Student: The target is an Asp23/Gls24 family envelope stress response protein from Pseudonocardiaceae: MSATGAEVIADAVAAAVRACPAVAGLHGGRYGEVATYLPGRAVLGVRVTDEEVSVHVVGRYPASITEIAGQVRTAVRAVVADRLVSVTVEDLAVTESRHP

The starting minibinder has 93 residues: DDDDYKYEYKMLFEFIYDDEPDEPIISIGIEIRDKKSGEITTLRISGISPEDVDELYEMIIESIAKDENITAEEVKEMLADRGYEGKMKRYKQ

In silico complex, binder last:
Amino acid sequence: MSATGAEVIADAVAAAVRACPAVAGLHGGRYGEVATYLPGRAVLGVRVTDEEVSVHVVGRYPASITEIAGQVRTAVRAVVADRLVSVTVEDLAVTESRHP
Amino acid sequence: DDDDYKYEYKMLFEFIYDDEPDEPIISIGIEIRDKKSGEITTLRISGISPEDVDELYEMIIESIAKDENITAEEVKEMLADRGYEGKMKRYKQ
Repeated sequence: MSATGAEVIADAVAAAVRACPAVAGLHGGRYGEVATYLPGRAVLGVRVTDEEVSVHVVGRYPASITEIAGQVRTAVRAVVADRLVSVTVEDLAVTESRHP
Repeated sequence: DDDDYKYEYKMLFEFIYDDEPDEPIISIGIEIRDKKSGEITTLRISGISPEDVDELYEMIIESIAKDENITAEEVKEMLADRGYEGKMKRYKQ
């Protein structure tokens, strides 16, 4: 496994997903089991295989679950073509909203 | 009934006593399948205390209501037909 292959993909996916407005962050799963391991570090919440990119996130309430997943899928497909995209929302971040 | 919705829904509920006989582990969520694309999105939140179950349930209802452009009351009827609301009441006590 080369640092220029799946590792570059995992970094690009993580960056794109973190930029989604409906995403509060990546999530490594209940036991930290969802990650791409790199020399001296890990990309939590991203798993890359030849067939699939799996992304686990913390979503931002009140965005709907499908809105969160739609943003993530769009972001991932912008950086990785021709793979299935699997989205799991592991938690929802709630922020108090005030109306003017 | 079900033909009017954009998505197919499967409520996820898990009640685990494995390591703490008096403190159950509760996992609640929903699996959502897009009827057009076949894509599945999963919400799965684990380690929920019984006190927080109502809030998460209402958040799931609001999410579905937004997605289907229907009222929260209509969503609650749909979920009641699947037995989810009854399970939530048992864990409130």

Where do they meet?

Tutor: Binder strand 3 pairs with the target strand at Val87 and Val89, while binder helix 1 lies against target Tyr61, Ser64, Ile65 and Thr66. Every structure and outcome here is computed, and nothing is measured.

Student: Binder Ile45 touches target Asp91 and Leu92, and binder Asp67 hydrogen-bonds to target Ser64 and Thr66. What does p.Ile45Asn/p.Asp67Val do?

Tutor: That design is predicted to bind much more weakly. Asn45 only grazes the target and Val67 loses the hydrogen bonds; either could explain it.

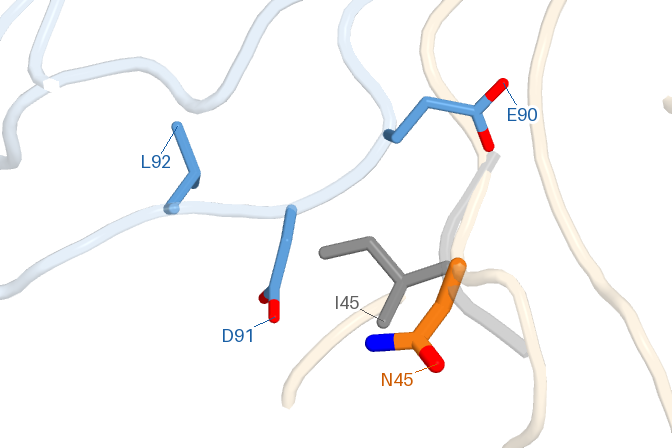
Binder p.Ile45Asn, old side chain gray and new orange, with target Glu90, Asp91 and Leu92 in blue. In every panel, a dashed line is a polar contact in that particular model; the discussion ignores those that don't recur across predictions.

Student: And p.Ser27Pro/p.Leu43Ala? The serine hydrogen-bonds to target Arg30; the leucine rests against target Ile65, Val89 and Leu92.

Tutor: The pair is predicted to be tolerated, without gain, so the start remains the current lead. Ala43 reaches only target Ile65, but new packing by binder Thr41 and Arg44 may compensate.

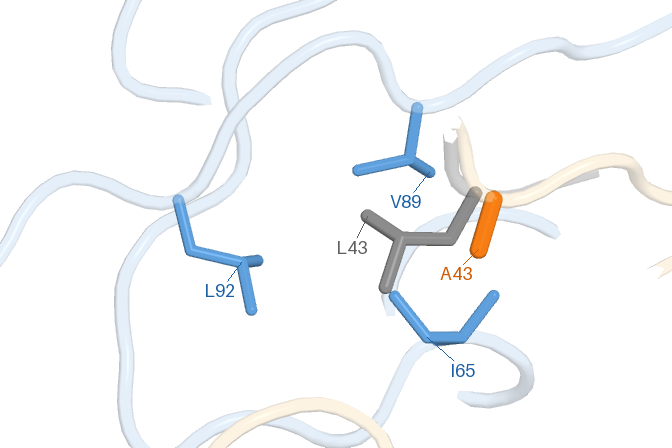
Binder p.Leu43Ala with target Ile65, Val89 and Leu92.

Student: What about p.Ile30Val/p.Thr41Tyr/p.Ser63His/p.Asp67Thr?

Tutor: Binder Ile30 grazes target Ile65, while binder Thr41, Ser63 and Asp67 all hydrogen-bond across the interface. The combination is predicted to be very damaging. No reliable placement emerges, so contacts cannot identify the cause.

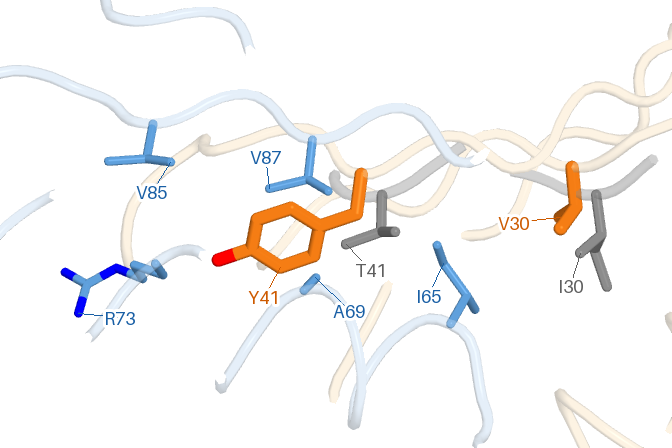
Binder p.Thr41Tyr/p.Ile30Val with target Ile65, Ala69, Arg73 and Val87.

Student: Binder Thr42 pairs with the target strand, and binder Ser63 hydrogen-bonds to target Ile65's backbone. How does p.Thr42Val/p.Ser63Pro fare?

Tutor: It is predicted to bind far more weakly. Val42 preserves the pairing, so suspicion falls on Pro63, which loses the hydrogen bond and may distort its helix.

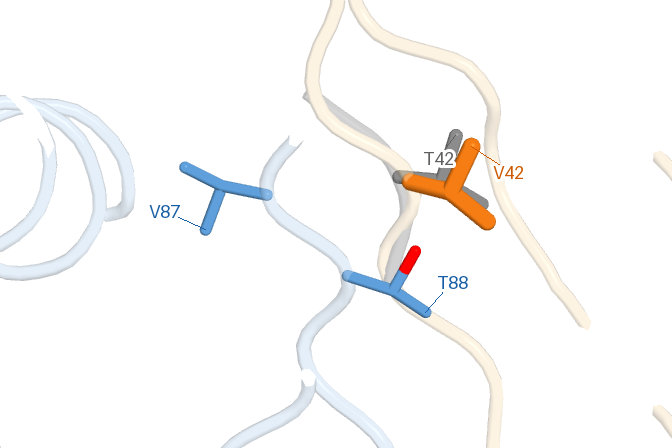
Binder p.Thr42Val beside target Val87 and Thr88.

Student: And p.Thr41Val/p.Gly47Pro? The threonine touches target Ala69 and hydrogen-bonds to target Arg73; the glycine has no lasting contact.

Tutor: This design is predicted to bind more tightly and becomes the current lead. Val41 gives up the hydrogen bond but nestles against target Ile65, Ala69 and Val87, while Pro47 meets target Arg30. A methyl probably suits that nonpolar patch better than threonine's hydroxyl, though either swap could supply the gain.

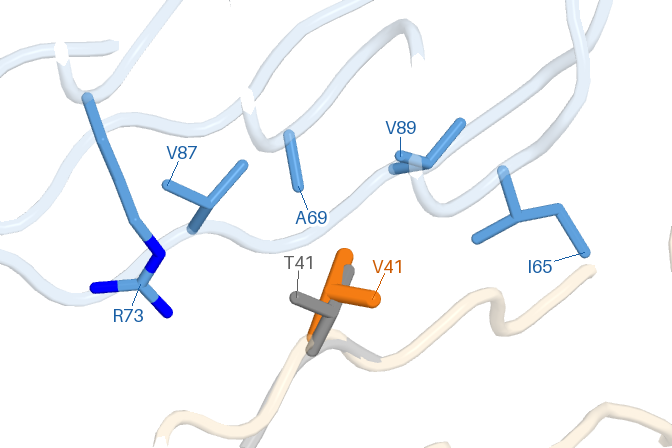
Binder p.Thr41Val with target Ile65, Ala69, Arg73 and Val87.

Student: What happens with p.Ile25Ala/p.Ile30Leu/p.Met59Ser/p.Ser63Arg?

Tutor: Binder Ile25 touches target Arg30, binder Met59 covers target Tyr61 and Leu92, and the other two adjoin target Ile65. These swaps are predicted to be very harmful. The complex becomes uncertain, so crowding by the new arginine is only a guess.

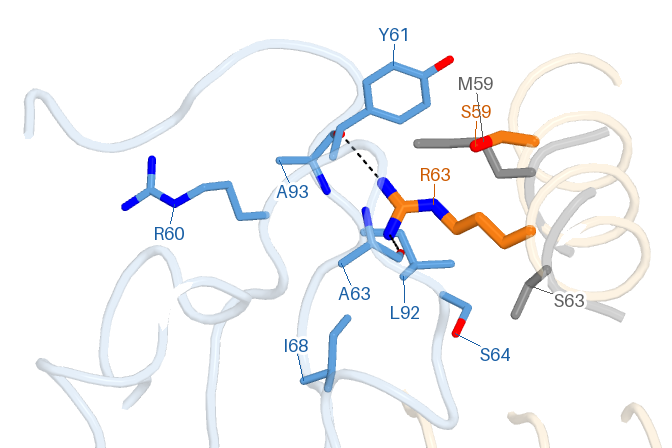
Binder p.Ser63Arg/p.Met59Ser near target Tyr61, Ser64 and Leu92.

Student: And p.Val41Thr/p.Arg44Asn/p.Ile45Leu/p.Asn69Gly?

Tutor: In the binder, Val41 covers the nonpolar patch, Arg44 pairs with target Val89, Ile45 touches target Asp91, and Asn69 has no regular partner. The design is predicted to bind more weakly. Asn44 gains a hydrogen bond to target Glu90. Thr41 regains its bond to target Arg73 but loses target Ile65 and Val87, suggesting that packing matters more there.

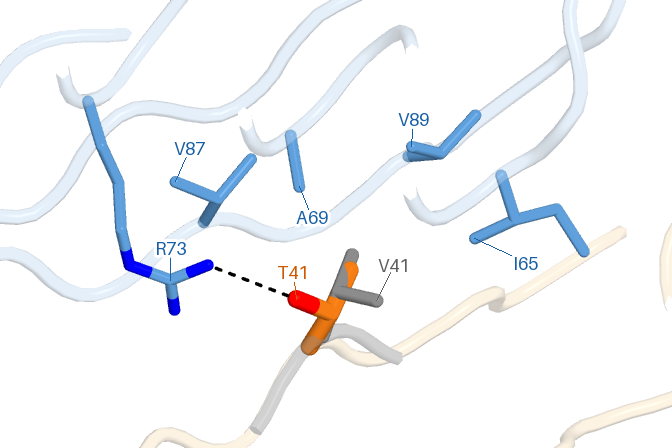
Binder p.Val41Thr with target Ile65, Ala69, Arg73 and Val87.

Student: How about p.Ile25Tyr/p.Leu43Phe, replacing the isoleucine on target Arg30 and the leucine on target Ile65, Val89 and Leu92?

Tutor: Together they are predicted to be harmful. Tyr25 leaves target Arg30, while Phe43 keeps leucine's partners. The lost contact or the bulkier ring could be responsible.

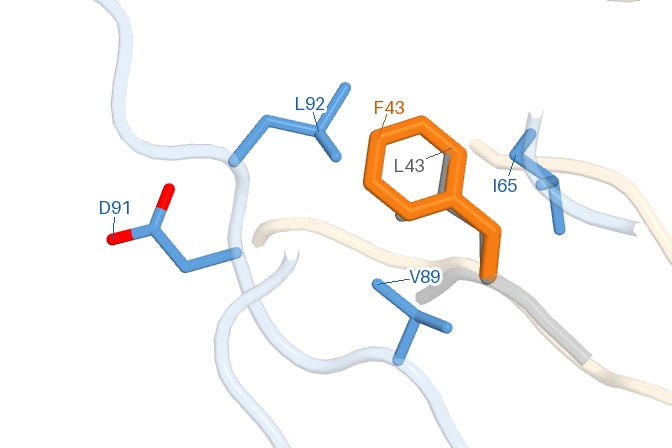
Binder p.Leu43Phe with target Ile65, Val89, Asp91 and Leu92.

Student: Binder Ile32 lies against target Ile65 and Thr66, and binder Ile45 against target Asp91. What follows from p.Ile32Trp/p.Ile45Leu?

Tutor: The design is predicted to bind much more weakly. Both positions keep their partners, but binder Ser63 loses its packing against target Ile65. Perhaps the large tryptophan disturbs that fit.

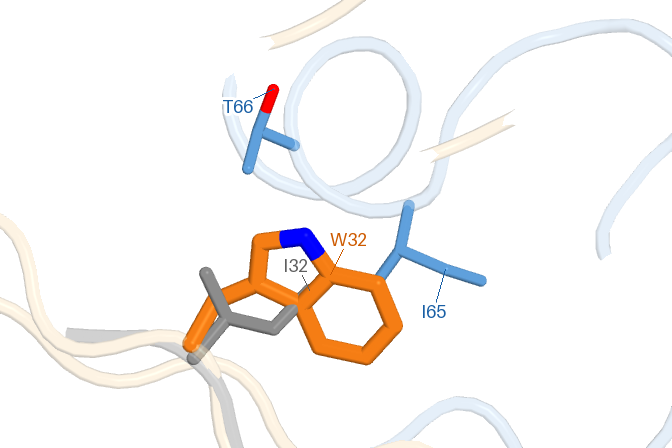
Binder p.Ile32Trp beside target Ile65 and Thr66.

Student: And p.Glu39Ala/p.Ile40Met/p.Arg44Ala/p.Glu62Pro?

Tutor: Binder Glu39 forms salt bridges with target Arg73 and Arg77. Binder Ile40 and Arg44 bond through their backbones, and binder Glu62 brushes target Tyr61. The set is predicted to be highly damaging. The backbone bonds survive, but the salt bridges go, along with packing against target Tyr61, Asp91 and Leu92. Proline may also disrupt binder helix 1.

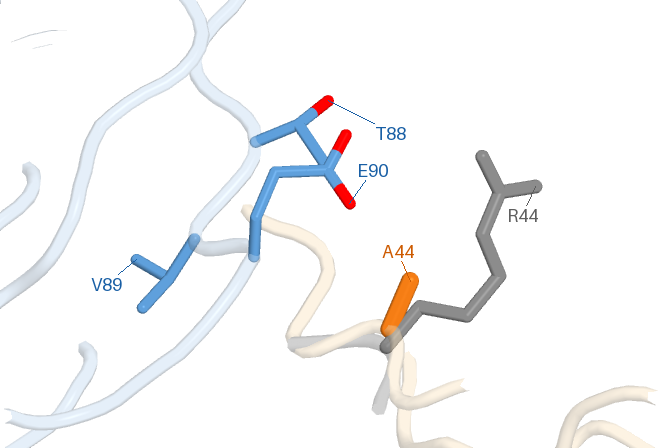
Binder p.Arg44Ala with target Thr88, Val89 and Glu90.

Student: What of p.Ile45Leu/p.Asp67Leu? The isoleucine meets target Asp91, and the aspartate bonds to target Ser64 and Thr66.

Tutor: This pair is predicted to be very harmful. The binder shifts, and although Leu45 adds contact with target Leu92, Leu67 cannot hydrogen-bond to the target's hydroxyls. As with valine earlier, a nonpolar side chain seems ill suited to binder position 67.

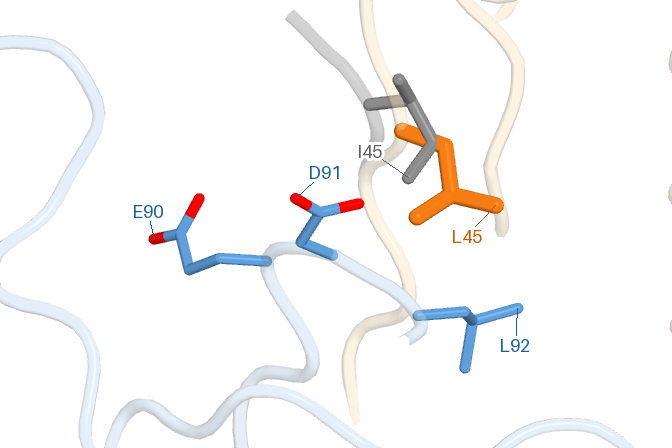
Binder p.Ile45Leu near target Glu90, Asp91 and Leu92.

Student: Binder Leu43 and Ser63 both contact target Ile65. How does p.Leu43Phe/p.Ser63Ala do?

Tutor: It is predicted to bind far more weakly, with no dependable model of the complex. Alanine lacks serine's bonding hydroxyl, a plausible cost, but Phe43 may contribute too.

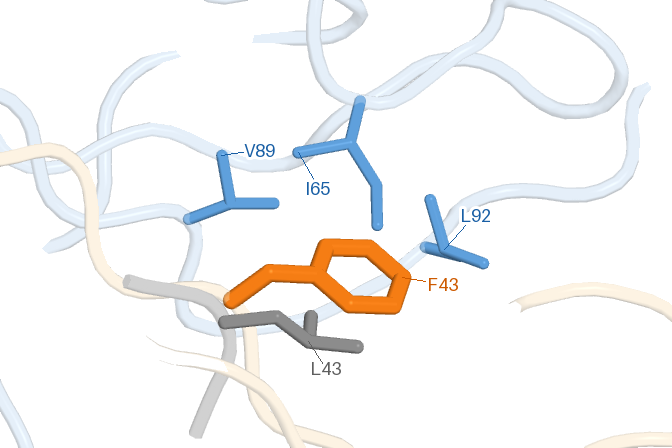
Binder p.Leu43Phe beside target Ile65, Val89 and Leu92.

Student: And p.Asp1Ser/p.Tyr7Phe/p.Glu20Lys/p.Lys89Glu? Only the tyrosine has a consistent partner, target Thr66.

Tutor: The combination is predicted to be advantageous and becomes the current lead. Phe7 still touches target Thr66, and the others remain unengaged, so the contacts do not explain the gain.

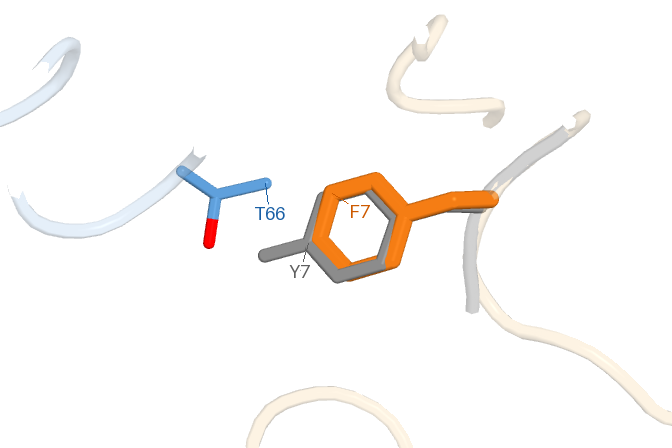
Binder p.Tyr7Phe beside target Thr66.

Student: Binder Arg44 now has a salt bridge to target Glu90, while binder Glu89 has no target partner. What about p.Arg44Asn/p.Glu89Lys?

Tutor: That design is predicted to bind more weakly. Asn44 keeps the backbone pairing without the salt bridge. That loss may matter, but so may reversing the charge at binder position 89.

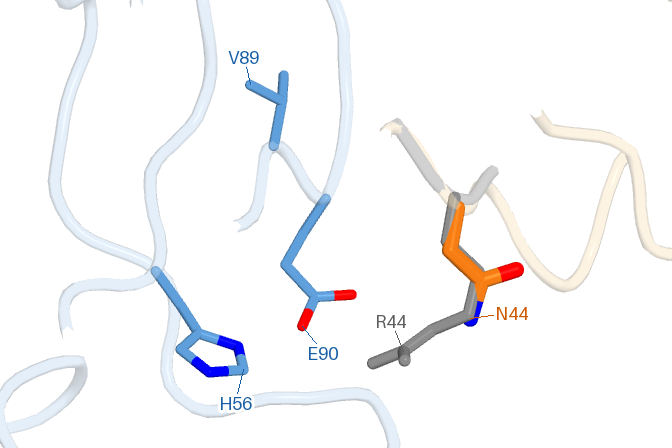
Binder p.Arg44Asn with target His56, Val89 and Glu90.

Student: And p.Glu39Ala/p.Arg44Lys/p.Glu55Asp/p.Lys66His?

Tutor: Binder Glu39 and Arg44 make salt bridges, binder Glu55 grazes target Val94, and binder Lys66 skims target Pro62 through Ser64. The swaps are predicted to be harmless but no better, so the current lead stays. The salt bridges vanish, while His66 touches and hydrogen-bonds to target Glu67. Either those bridges are dispensable or the new contact offsets them.

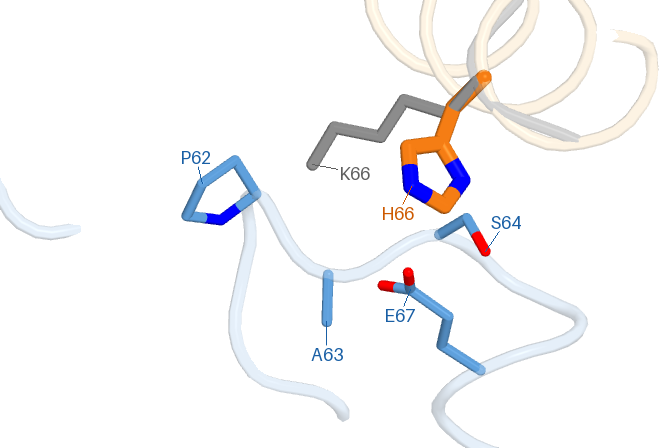
Binder p.Lys66His with target Pro62, Ala63, Ser64 and Glu67.

Student: What does p.Gly86Pro/p.Arg90Leu do? Both sit in binder helix 3, without stable target contacts.

Tutor: It is predicted to be damaging. Neither new residue engages the target, so contacts offer no explanation; proline might strain the helix.

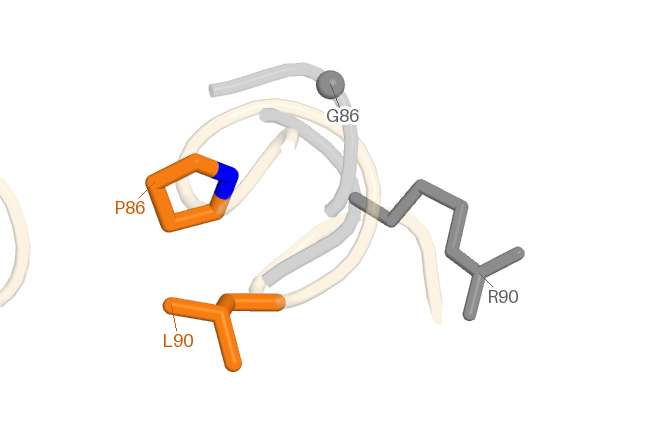
Binder p.Gly86Pro/p.Arg90Leu, the old binder overlaid on the new pose, with no target residue near enough to draw.

Student: How about p.Ile25Met/p.Ser46Asp/p.Glu55Asp/p.Ser63Thr?

Tutor: In the binder, Ile25 touches target Arg30, Ser46 brushes it, Glu55 grazes target Val94, and Ser63 bonds to target Ile65's backbone. The design is predicted to bind much more weakly. Met25 and Asp55 lose contact, Asp46 brings negative charge near target Glu90, and Thr63 misses the backbone bond despite its hydroxyl. Repulsion and that missing bond are plausible causes.

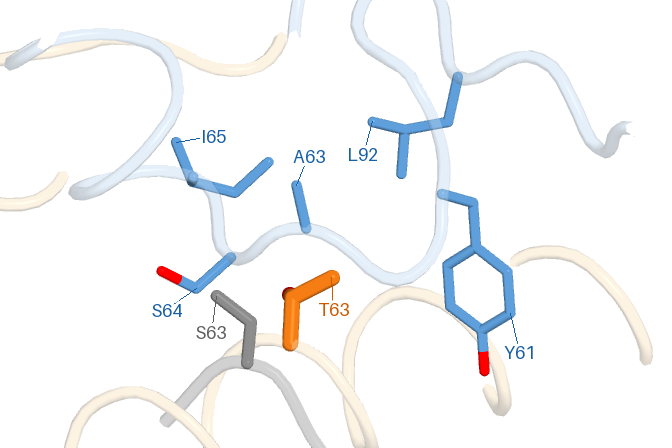
Binder p.Ser63Thr with target Tyr61, Ser64 and Ile65.

Student: And p.Leu43Trp/p.Met59Tyr/p.Ser63Met/p.Lys66Thr? The leucine and methionine share target Leu92, and the other two adjoin target Ser64.

Tutor: These swaps are predicted to be severely damaging. The binder cannot be placed with confidence; three larger side chains may overfill the interface.

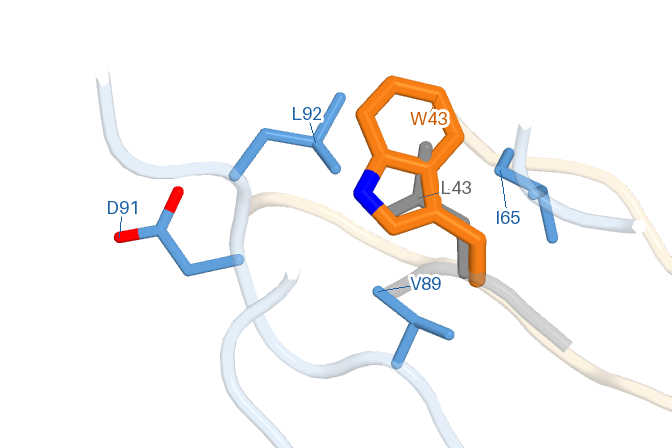
Binder p.Leu43Trp with target Ile65, Val89, Asp91 and Leu92.

Student: Which design comes out best overall?

Tutor: The one carrying p.Asp1Ser/p.Tyr7Phe/p.Glu20Lys/p.Thr41Val/p.Gly47Pro/p.Lys89Glu. Its interface is confidently modelled, and it is predicted to bind much more tightly than the start: SDDDYKFEYKMLFEFIYDDKPDEPIISIGIEIRDKKSGEIVTLRISPISPEDVDELYEMIIESIAKDENITAEEVKEMLADRGYEGKMERYKQ

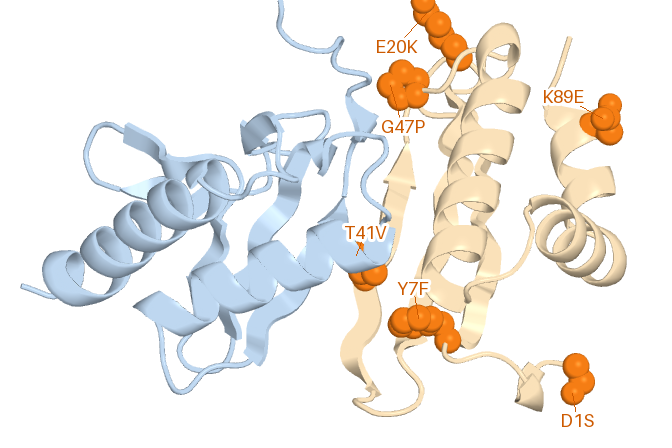
The whole final complex, target pale blue and binder pale orange, with side chains that differ from the start as orange spheres.

Student: So what does this target want from a binder?

Tutor: The predictions favor backbone pairing between binder positions 42 and 44 and target Val89, beside moderately sized nonpolar side chains. Binder Ile32, Val41 and Leu43 surround target Ile65, and binder Met59 covers target Tyr61 and Leu92. They also favor small polar partners for target Ser64 through Thr66, namely binder Ser63 and Asp67. Every design replacing either is predicted to bind far more weakly, though other swaps always accompany the change. The salt bridges look more negotiable.

The same predictions argue against large aromatics at binder positions 32 and 43, proline within binder helices, and negative charge beside target Glu90.